The surface this nanobody came to cover was a patchwork of short helical stretches and the loops around them, with charged side chains scattered among greasy ones. It belonged to a CBS domain-containing membrane protein from Bacteroidota, and the sequence used may be just one domain of that protein.

The target: MEKRRYIPAKEIMDTNVVMVDGMATAAEAVRLLKERKVDALIVEKRHEFDAYGIVVMQDLLEAVIIAGRNPAEVNLFEIMSKPLITVSSTLDIKYVAKLMVDVGIKQVPVEEGGKYLGIISIRSLVLNSDRFTT

The starting nanobody: QVQLQESGGGLVQAGGSLRLSCAASGSISSIDRMGWYRQAPGKEREFVATIWSDGSTIYADSVKGRFTISRDNAKNTVYLQMNSLKPEDTAVYYCAVRVLGLGGGGGWRSYWGQGTQVTVSS

Co-folded model of the target and the binder:
């Protein structure tokens, strides 16, 4: 009852959005994740009618560590999720959380007007939930 | 709790065709991407083709124009039509699928088939 306040996605998103070409390697992706201090990369469209993709830490774990592939020889287009699932910047975080659970994703980009403004994670949802009580 | 069953491999003359299929079964809520990889003796596993839930595809340069990937979402099955086969296409072919299991726990996971042998004789 006490946490019934509307909180739009844009209030809690991480605005550090990093885009990458699908031809980049897993090795380049790991370096970029470390340098930019992010846990996900949005993968650029190949052409106007293509969809964006996303690569998260688990994709790299599975491809490089579990499968044992050379990270310099793995391209992001082969390990990414596509199409990119996003949420509106004005969507209440309650429904962001429900969507993320229902579709099985731990990170979701926030979109407004065709632009990716930020990324929400399960971690950020949980750790920031107390900021909006009262 | 996801099983992959590959079929359609075998021996074929150069210039011939084969169609591989891979059916996913078990605790499956949805499937994101499905794809094919191959591994020749003494070589690393290499990418062949991927198809996503929106129907978009990508192919390795070495197979473009000869191989076609497709999927049947109702059957959770991916296919690889291989035409104009060359001896260089000889390998064990593996399907790989990215699955969200029933119950939602653990999120998306990648599963690999056991592989099916394709041998192209000259």
């Amino acid at each position: 009852m006490e946490k019934r306040r509307y909180i739009p996605a844009k209030e809690i998103m991480d605005t550090n959005v990093v885009m990458v070409d699908g031809m980049a390697t897993a090795a380049e992706a790991v370096r970029l994740l470390k340098e930019r201090k992010v846990d996900a990369l949005i993968v650029e469209k190949r052409h106007e009618f293509d969809a964006y993709g996303i690569v998260v830490m688990q994709d790299l774990l599975e491809a490089v560590i579990i499968a044992g592939r050379n990270p310099a020889e793995v391209n992001l287009f082969e390990i990414m999720s596509k199409p990119l699932i996003t949420v509106s910047s004005t969507l209440d975080i309650k429904y962001v959380a429900k969507l993320m659970v229902d579709v099985g994703i731990k990170q979701v980009p926030v979109e407004e007007g065709g632009k990716y403004l930020g990324i929400i994670s399960i971690r950020s949802l949980v750790l920031n939930s107390d900021r909006f009580t009262t | 709790q996801v099983q992959l069953q590959e079929s359609g491999g075998g021996l074929v003359q150069a210039g011939g065709s084969l169609r591989l299929s891979c059916a996913a079964s078990g605790s499956i809520s949805s499937i994101d991407r499905m794809g094919w990889y191959r591994q020749a003796p003494g070589k690393e596993r290499e990418f062949v083709a991927t198809i996503w839930s929106d129907g978009s595809t990508i192919y390795a340069d070495s197979v473009k124009g000869r191989f076609t990937i497709s999927r049947d979402n109702a059957k959770n099955t991916v296919y690889l039509q291989m035409n104009s086969l060359k001896p260089e296409d000889t390998a064990v072919y593996y399907c790989a699928v990215r699955v969200l299991g029933l119950g939602g726990g653990g999120g998306w996971r990648s599963y690999w088939g056991q592989g099916t042998q394709v041998t192209v004789s000259s």

All structures and outcomes here were model predictions, and none was checked by experiment. Residues are numbered sequentially along each chain, without an antibody numbering scheme. Each trial added one mutation to the best design so far. At the outset that was the starting nanobody, which the model could not place on the target with confidence.

## Trial 1: S53A

S53A removed the hydroxyl from the binder's Ser53, in CDR2, which had no dependable contacts. Once it was made, the predicted interaction with the target was undermined. The binder's placement remained uncertain, so no particular contact could be blamed, and the mutation was dropped.

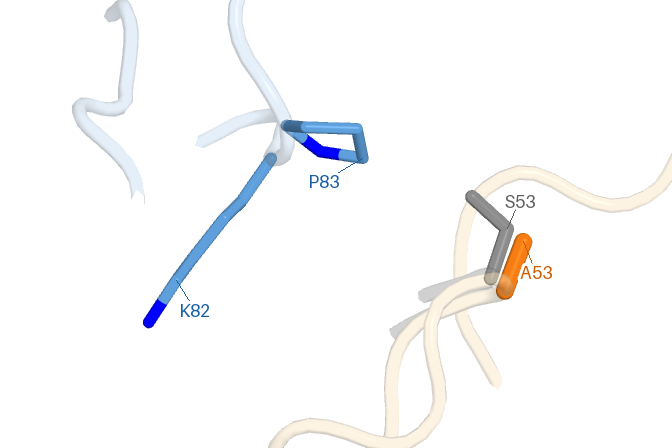
S53A near the target's Lys82 and Pro83, with the old side chain in gray, the new one in orange and target residues in blue. Here and below, any dashes link polar atoms that lie close in one sampled model; some don't hold up in repeat predictions, and the text doesn't count them.

## Trial 2: W52K

The binder's Trp52, also in CDR2, had no established partners when W52K replaced it with lysine. Predicted affinity went down. Trading a broad aromatic ring for a flexible, charged chain may have removed useful packing surface, but the complex was too uncertain to show it. Tryptophan stayed.

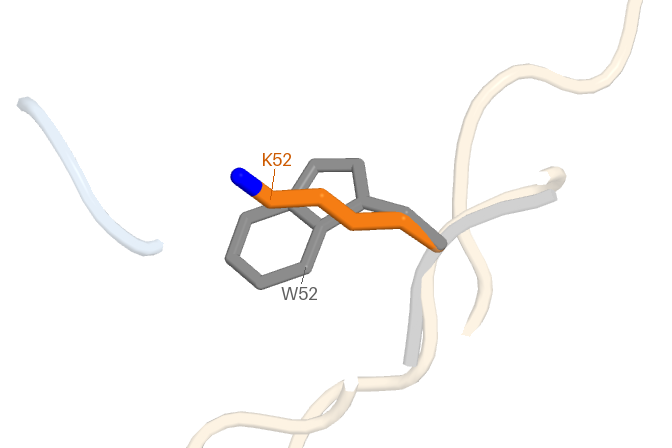
W52K, with the old binder laid onto the new pose and no target residue close enough to draw.

## Trial 3: S56F

S56F put a large ring in place of the binder's Ser56, another CDR2 residue with no reliable contacts. For this variant, the interface was predicted to bind worse. The added bulk did not settle the nanobody onto the target, and the serine was kept.

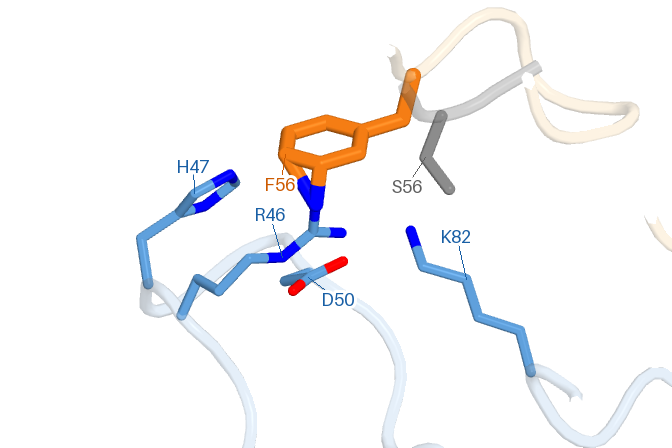
S56F with the target's Arg46, His47, Asp50 and Lys82.

## Trial 4: R109K

In CDR3, R109K exchanged one positive side chain for another at the binder's Arg109, whose partners were unknown. With it, the binder was expected to grip the target worse. The model offered no trustworthy arrangement to explain why, and arginine remained.

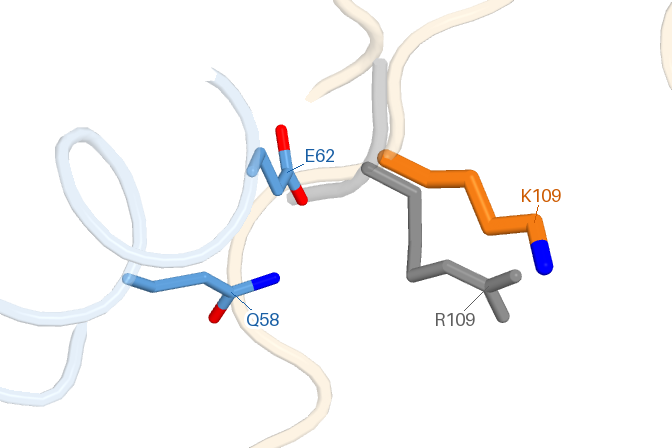
R109K with the target's Gln58 and Glu62.

## Trial 5: S56L

S56L returned to the binder's Ser56, still without defined contacts, and substituted leucine. The modelled interaction weakened, the placement stayed unresolved, and the mutation was discarded. Two larger, hydrophobic residues had now fared worse than serine, tentatively suggesting that this position suited something small or polar.

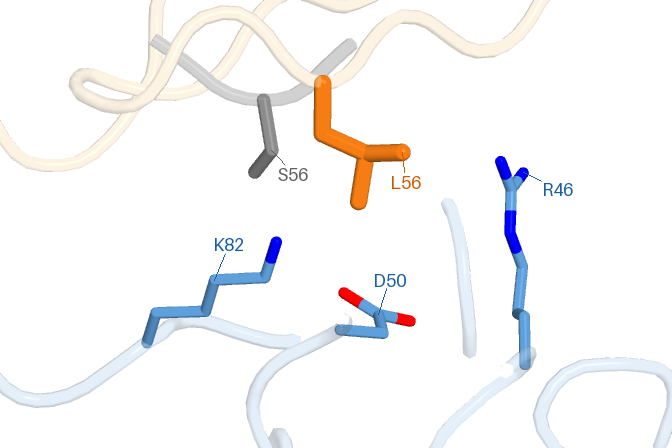
S56L with the target's Arg46, Asp50 and Lys82.

## Trial 6: R33T

R33T shortened and neutralized the binder's Arg33, a CDR1 residue that could not yet be assigned any contacts. Under this mutation, computed affinity fell. Lost reach or lost charge could have mattered, though there was no credible complex to check this against. Arginine was retained.

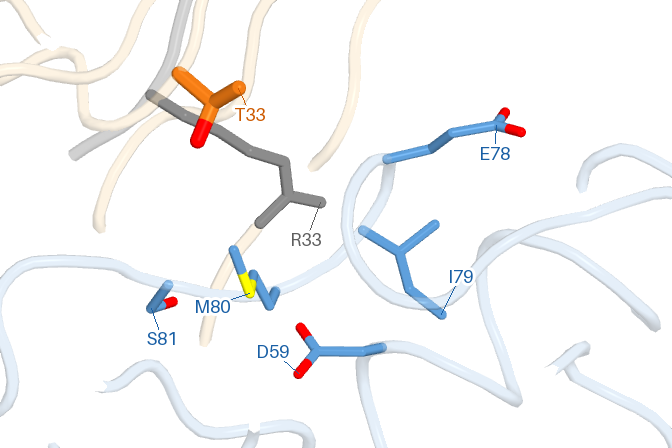
R33T with the target's Asp59, Glu78, Ile79, Met80 and Ser81.

## Trial 7: R98S

The binder's Arg98, near the start of CDR3, likewise had no known partners, and R98S cut it down to a small, neutral serine. The variant was predicted to bind worse. Its position on the target was still in doubt, leaving the cause open, and the starting nanobody remained the best design so far.

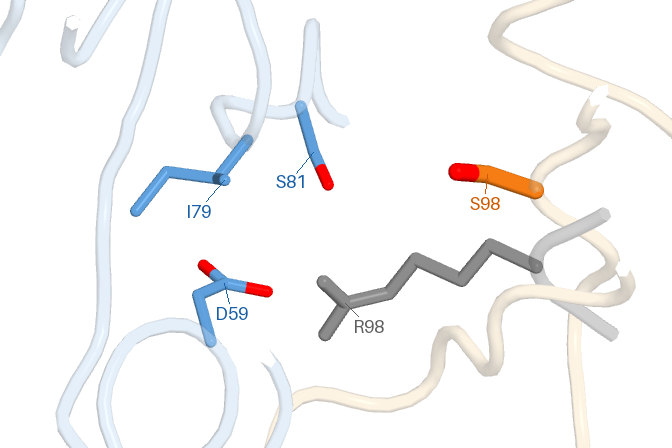
R98S with the target's Asp59, Ile79 and Ser81.

## Trial 8: I58F

I58F swapped the branched side chain of the binder's Ile58, at the end of CDR2 and with no firm contacts, for an aromatic ring. With it, the binder was predicted to grip the target far better.

The model now placed the nanobody confidently, with Phe58 resting against the target's Met23 and Phe77. A flat ring suits both a pliable methionine and another aromatic, and covering this greasy patch plausibly gave the binder an anchor. I58F was carried forward.

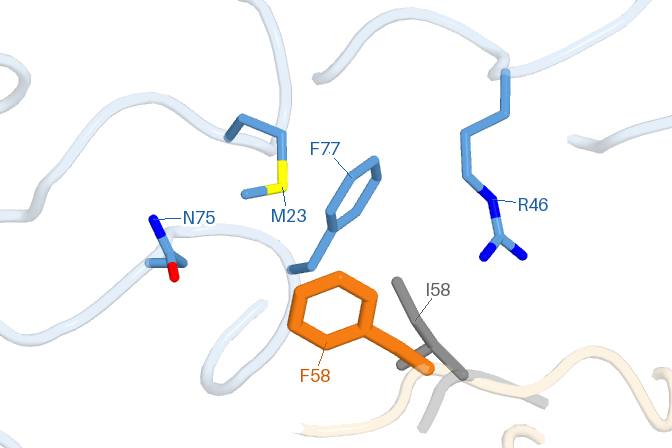
I58F with the target's Met23, Arg46, Asn75 and Phe77.

## Trial 9: G107Y

The binder's Gly107 ended a run of glycines in CDR3 and just grazed the target's Gly104. Once G107Y was made, the predicted interaction was severely undermined.

The binder shifted, and Tyr107 made only slight contact with the target's Gln58. Glycine can adopt backbone angles that other residues resist, so tyrosine may have distorted the loop or simply lacked room. Glycine stayed.

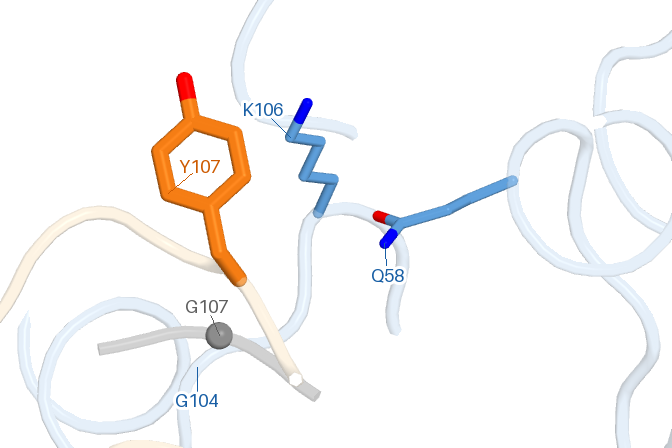
G107Y with the target's Gln58, Gly104 and Lys106.

## Trial 10: S53A

S53A was tried again, now alongside Phe58, with the binder's Ser53 lightly brushing the target's Lys82 and Pro83. This time, predicted affinity went up.

Ala53 brushed the same two residues, while the binder's Arg98 gained a hydrogen bond to the target's Ser81. Alanine may have let the binder seat a little differently, though its own contacts did not explain the gain. The mutation was kept, and its reversal since trial 1 showed how much an outcome can depend on the surrounding design.

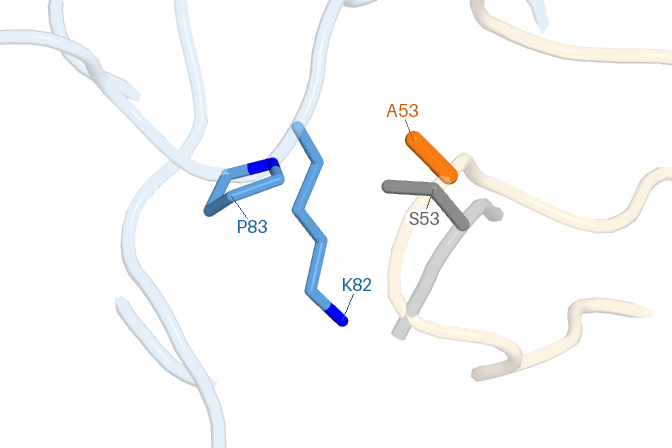
S53A in the Phe58 design, with the target's Lys82 and Pro83.

## Trial 11: F58P

F58P put proline in place of the binder's Phe58, which lay against the target's Met23 and Phe77. For this variant, the interface was predicted to bind far worse.

The model could no longer place the binder reliably. Proline lacks the reach of phenylalanine and also constrains the backbone, and either could have cost the anchor. Phe58 remained.

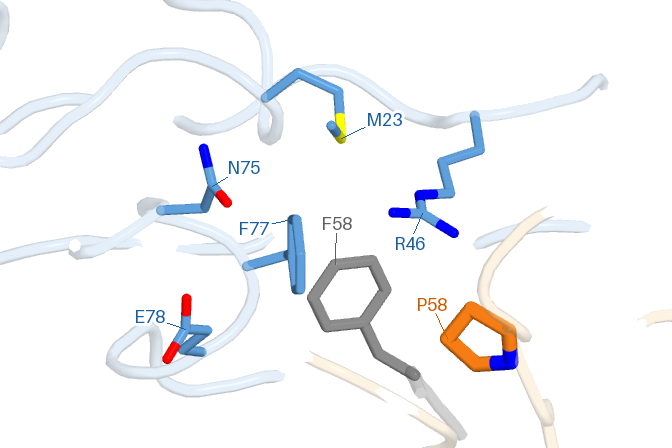
F58P with the target's Met23, Arg46, Asn75, Phe77 and Glu78.

## Trial 12: L100V

The binder's Leu100, in CDR3, skimmed the target's Asp102, Val103 and Gly104. With L100V shortening it, the binder's expected grip was much worse.

The nanobody moved, leaving Val100 in faint contact with the target's Leu84 and Val103. The binder's Arg33 lost its salt bridge to the target's Asp59, and its Tyr37 and Asp54 no longer nestled against the target's Glu78 and Lys82, respectively. Valine branches closer to the backbone, which may have reshaped the loop and tilted the binder. Leucine was retained.

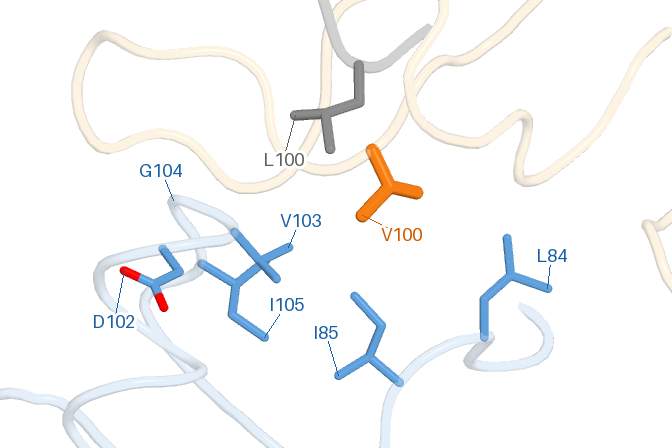
L100V with the target's Leu84, Ile85, Asp102, Val103, Gly104 and Ile105.

## Trial 13: R98K

R98K preserved the charge of the binder's Arg98, which formed a salt bridge with the target's Asp59 and a hydrogen bond with its Ser81. Once the mutation was made, the modelled interaction was strengthened.

Lys98 kept both bonds, although the binder's Tyr37 lost its packing against the target's Glu78. The contacts gave no clear reason for the improvement. Perhaps lysine's smaller tip fitted more easily while supplying the charge that serine had lacked. R98K joined S53A and I58F in the best design so far.

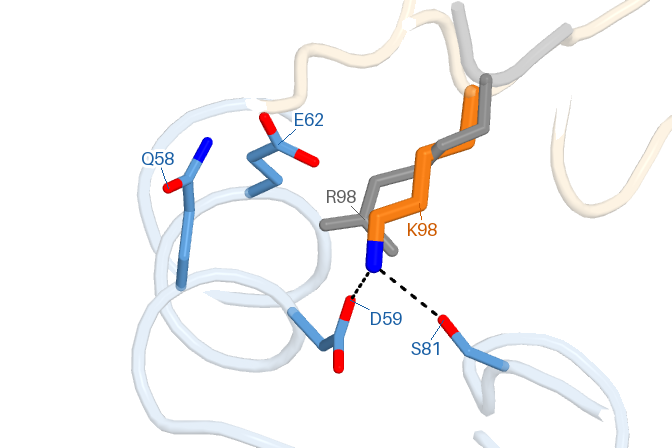
R98K with the target's Gln58, Asp59, Glu62 and Ser81.

## Trial 14: D32L

The binder's Asp32, in CDR1, sat against the target's Ser81 and hydrogen-bonded to it. Under D32L, which removed that polar group, predicted affinity dropped sharply.

Leu32 made only glancing contact with Ser81. The binder's Arg33 lost its salt bridge, and its Trp52 lost packing against the target's Arg46 and a hydrogen bond to the backbone of Phe77. New contacts from the binder's Trp52, Lys98 and Trp108 did not compensate. Aspartate's hydrogen bond probably helped align its neighbors, and it was kept.

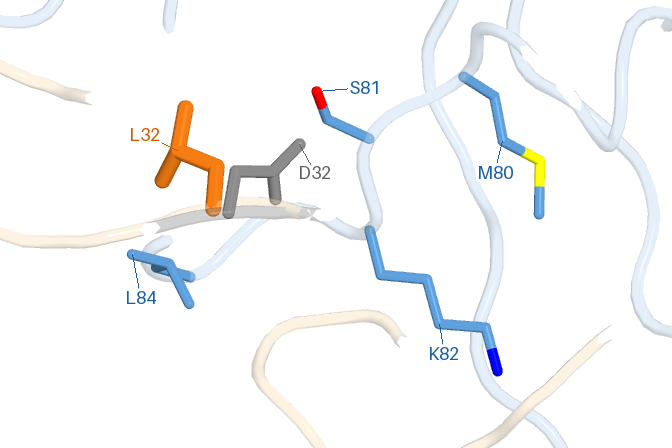
D32L with the target's Met80, Ser81, Lys82 and Leu84.

## Trial 15: F58L

F58L offered the target's Met23 and Phe77 a leucine in place of the binder's Phe58. The resulting interface was computed to bind far worse.

Leu58 still reached Phe77 but missed Met23. The binder's Trp52 lost the same two contacts as in trial 14, and its Ala53 lost a backbone hydrogen bond with the target's Lys82. As with the original isoleucine, hydrophobicity alone seemed insufficient without a ring spanning both partners. The mutation was dropped.

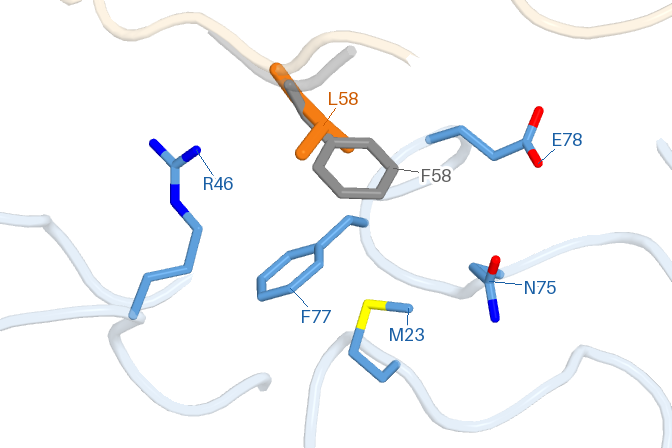
F58L with the target's Met23, Arg46, Asn75, Phe77 and Glu78.

## Trial 16: T57R

The binder's Thr57, in CDR2, used its backbone to hydrogen-bond with the target's Arg46. With T57R, the binder was predicted to grip far worse.

The backbone bond survived, but the binder's Arg33 salt bridge disappeared, as did Trp52's contacts with the target's Arg46 and Phe77 backbone. Threonine favors extended strands and may have held CDR2 in shape, though the local contact did not account for the damage. Thr57 stayed.

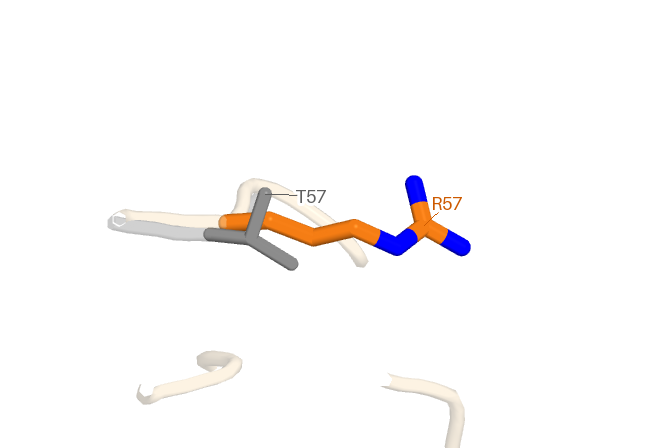
T57R, with no target residue close enough to draw.

## Trial 17: F58R

F58R placed a positive charge where the binder's Phe58 met the target's Met23 and Phe77. Once it was made, the predicted interaction was greatly weakened.

Arg58 kept contact with Phe77 but left Met23 and pressed against the target's Arg46, bringing like charges together. The binder's Phe47 gained contact with Phe77, while the Arg33 and Trp52 contacts lost in trial 16 went again. Repulsion probably compounded the loss of the ring, and phenylalanine was retained.

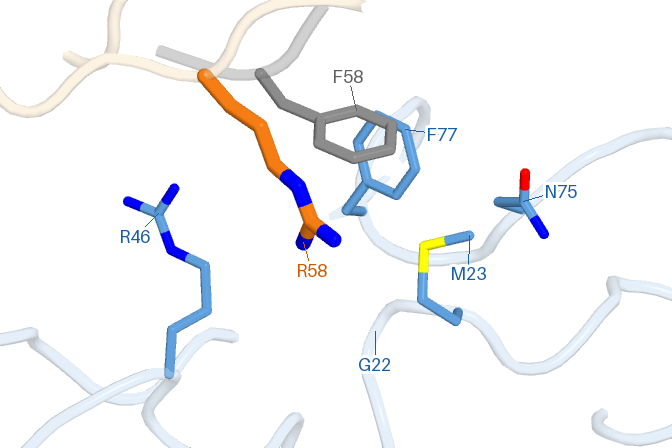
F58R with the target's Gly22, Met23, Arg46, Asn75 and Phe77.

## Trial 18: R33L

The binder's Arg33 formed a salt bridge with the target's Asp59, lay against Ile79 and hydrogen-bonded to the backbones of Ile79 and Met80. Under R33L, expected affinity fell steeply.

The nanobody no longer had a dependable placement. Leucine could offer greasy surface but neither charge nor side-chain hydrogen bonds, so arginine's long, polar reach appeared central, consistent with the earlier result for threonine. The mutation was discarded.

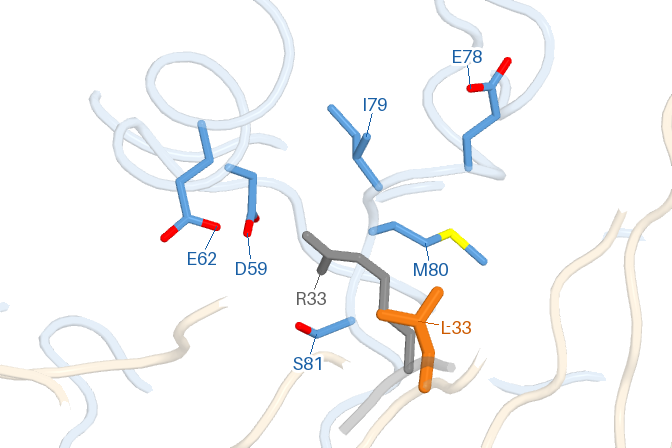
R33L with the target's Asp59, Glu62, Glu78, Ile79, Met80 and Ser81.

## What the predictions favored

The best design overall came from trial 13 and carried S53A, I58F and R98K. It had a confidently modelled interface and was predicted to bind far better than the start.

Its sequence: QVQLQESGGGLVQAGGSLRLSCAASGSISSIDRMGWYRQAPGKEREFVATIWADGSTFYADSVKGRFTISRDNAKNTVYLQMNSLKPEDTAVYYCAVKVLGLGGGGGWRSYWGQGTQVTVSS

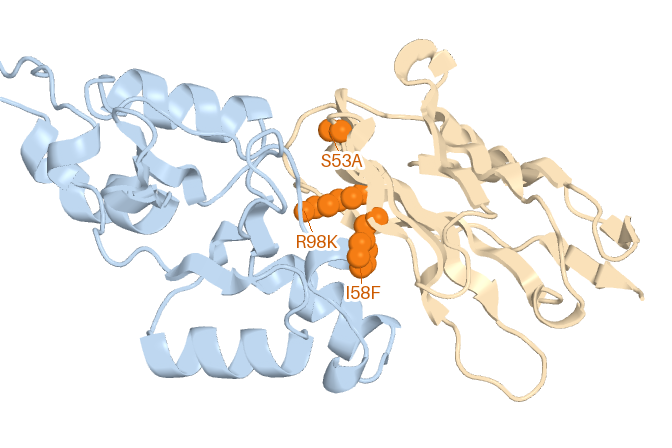
The final complex, with the target in pale blue, the binder in pale orange and the side chains that differ from the start as orange spheres.

Above all, the predictions favored an aromatic ring at binder position 58, spanning the target's Met23 and Phe77. Nearby, the binder's Trp52 lay against the target's Arg46, Phe77, Met80 and Lys82. Alanine was preferred at binder position 53 with Phe58 present, and the binder's Asp54 and Ser56 gave the target's Lys82 polar partners.

They also favored a polar network around the target's Asp59 and Ser81. The binder's Arg33 and Lys98 both paired with Asp59, while its Asp32 and Lys98 hydrogen-bonded to Ser81. Further contacts, never tested by mutation, came from the binder's Tyr37 and Phe47 at the target's Glu78, Trp108 around Gly104, and Ser110 at Glu62.

The changes to avoid, by these predictions, were hydrophobic replacements at binder positions 32, 33 and, less certainly, 56, along with aliphatic or positive residues at 58. Thr57, Leu100 and Gly107 also resisted the substitutions tried, despite their modest contacts, probably because they shaped the loops that held the other residues against the target.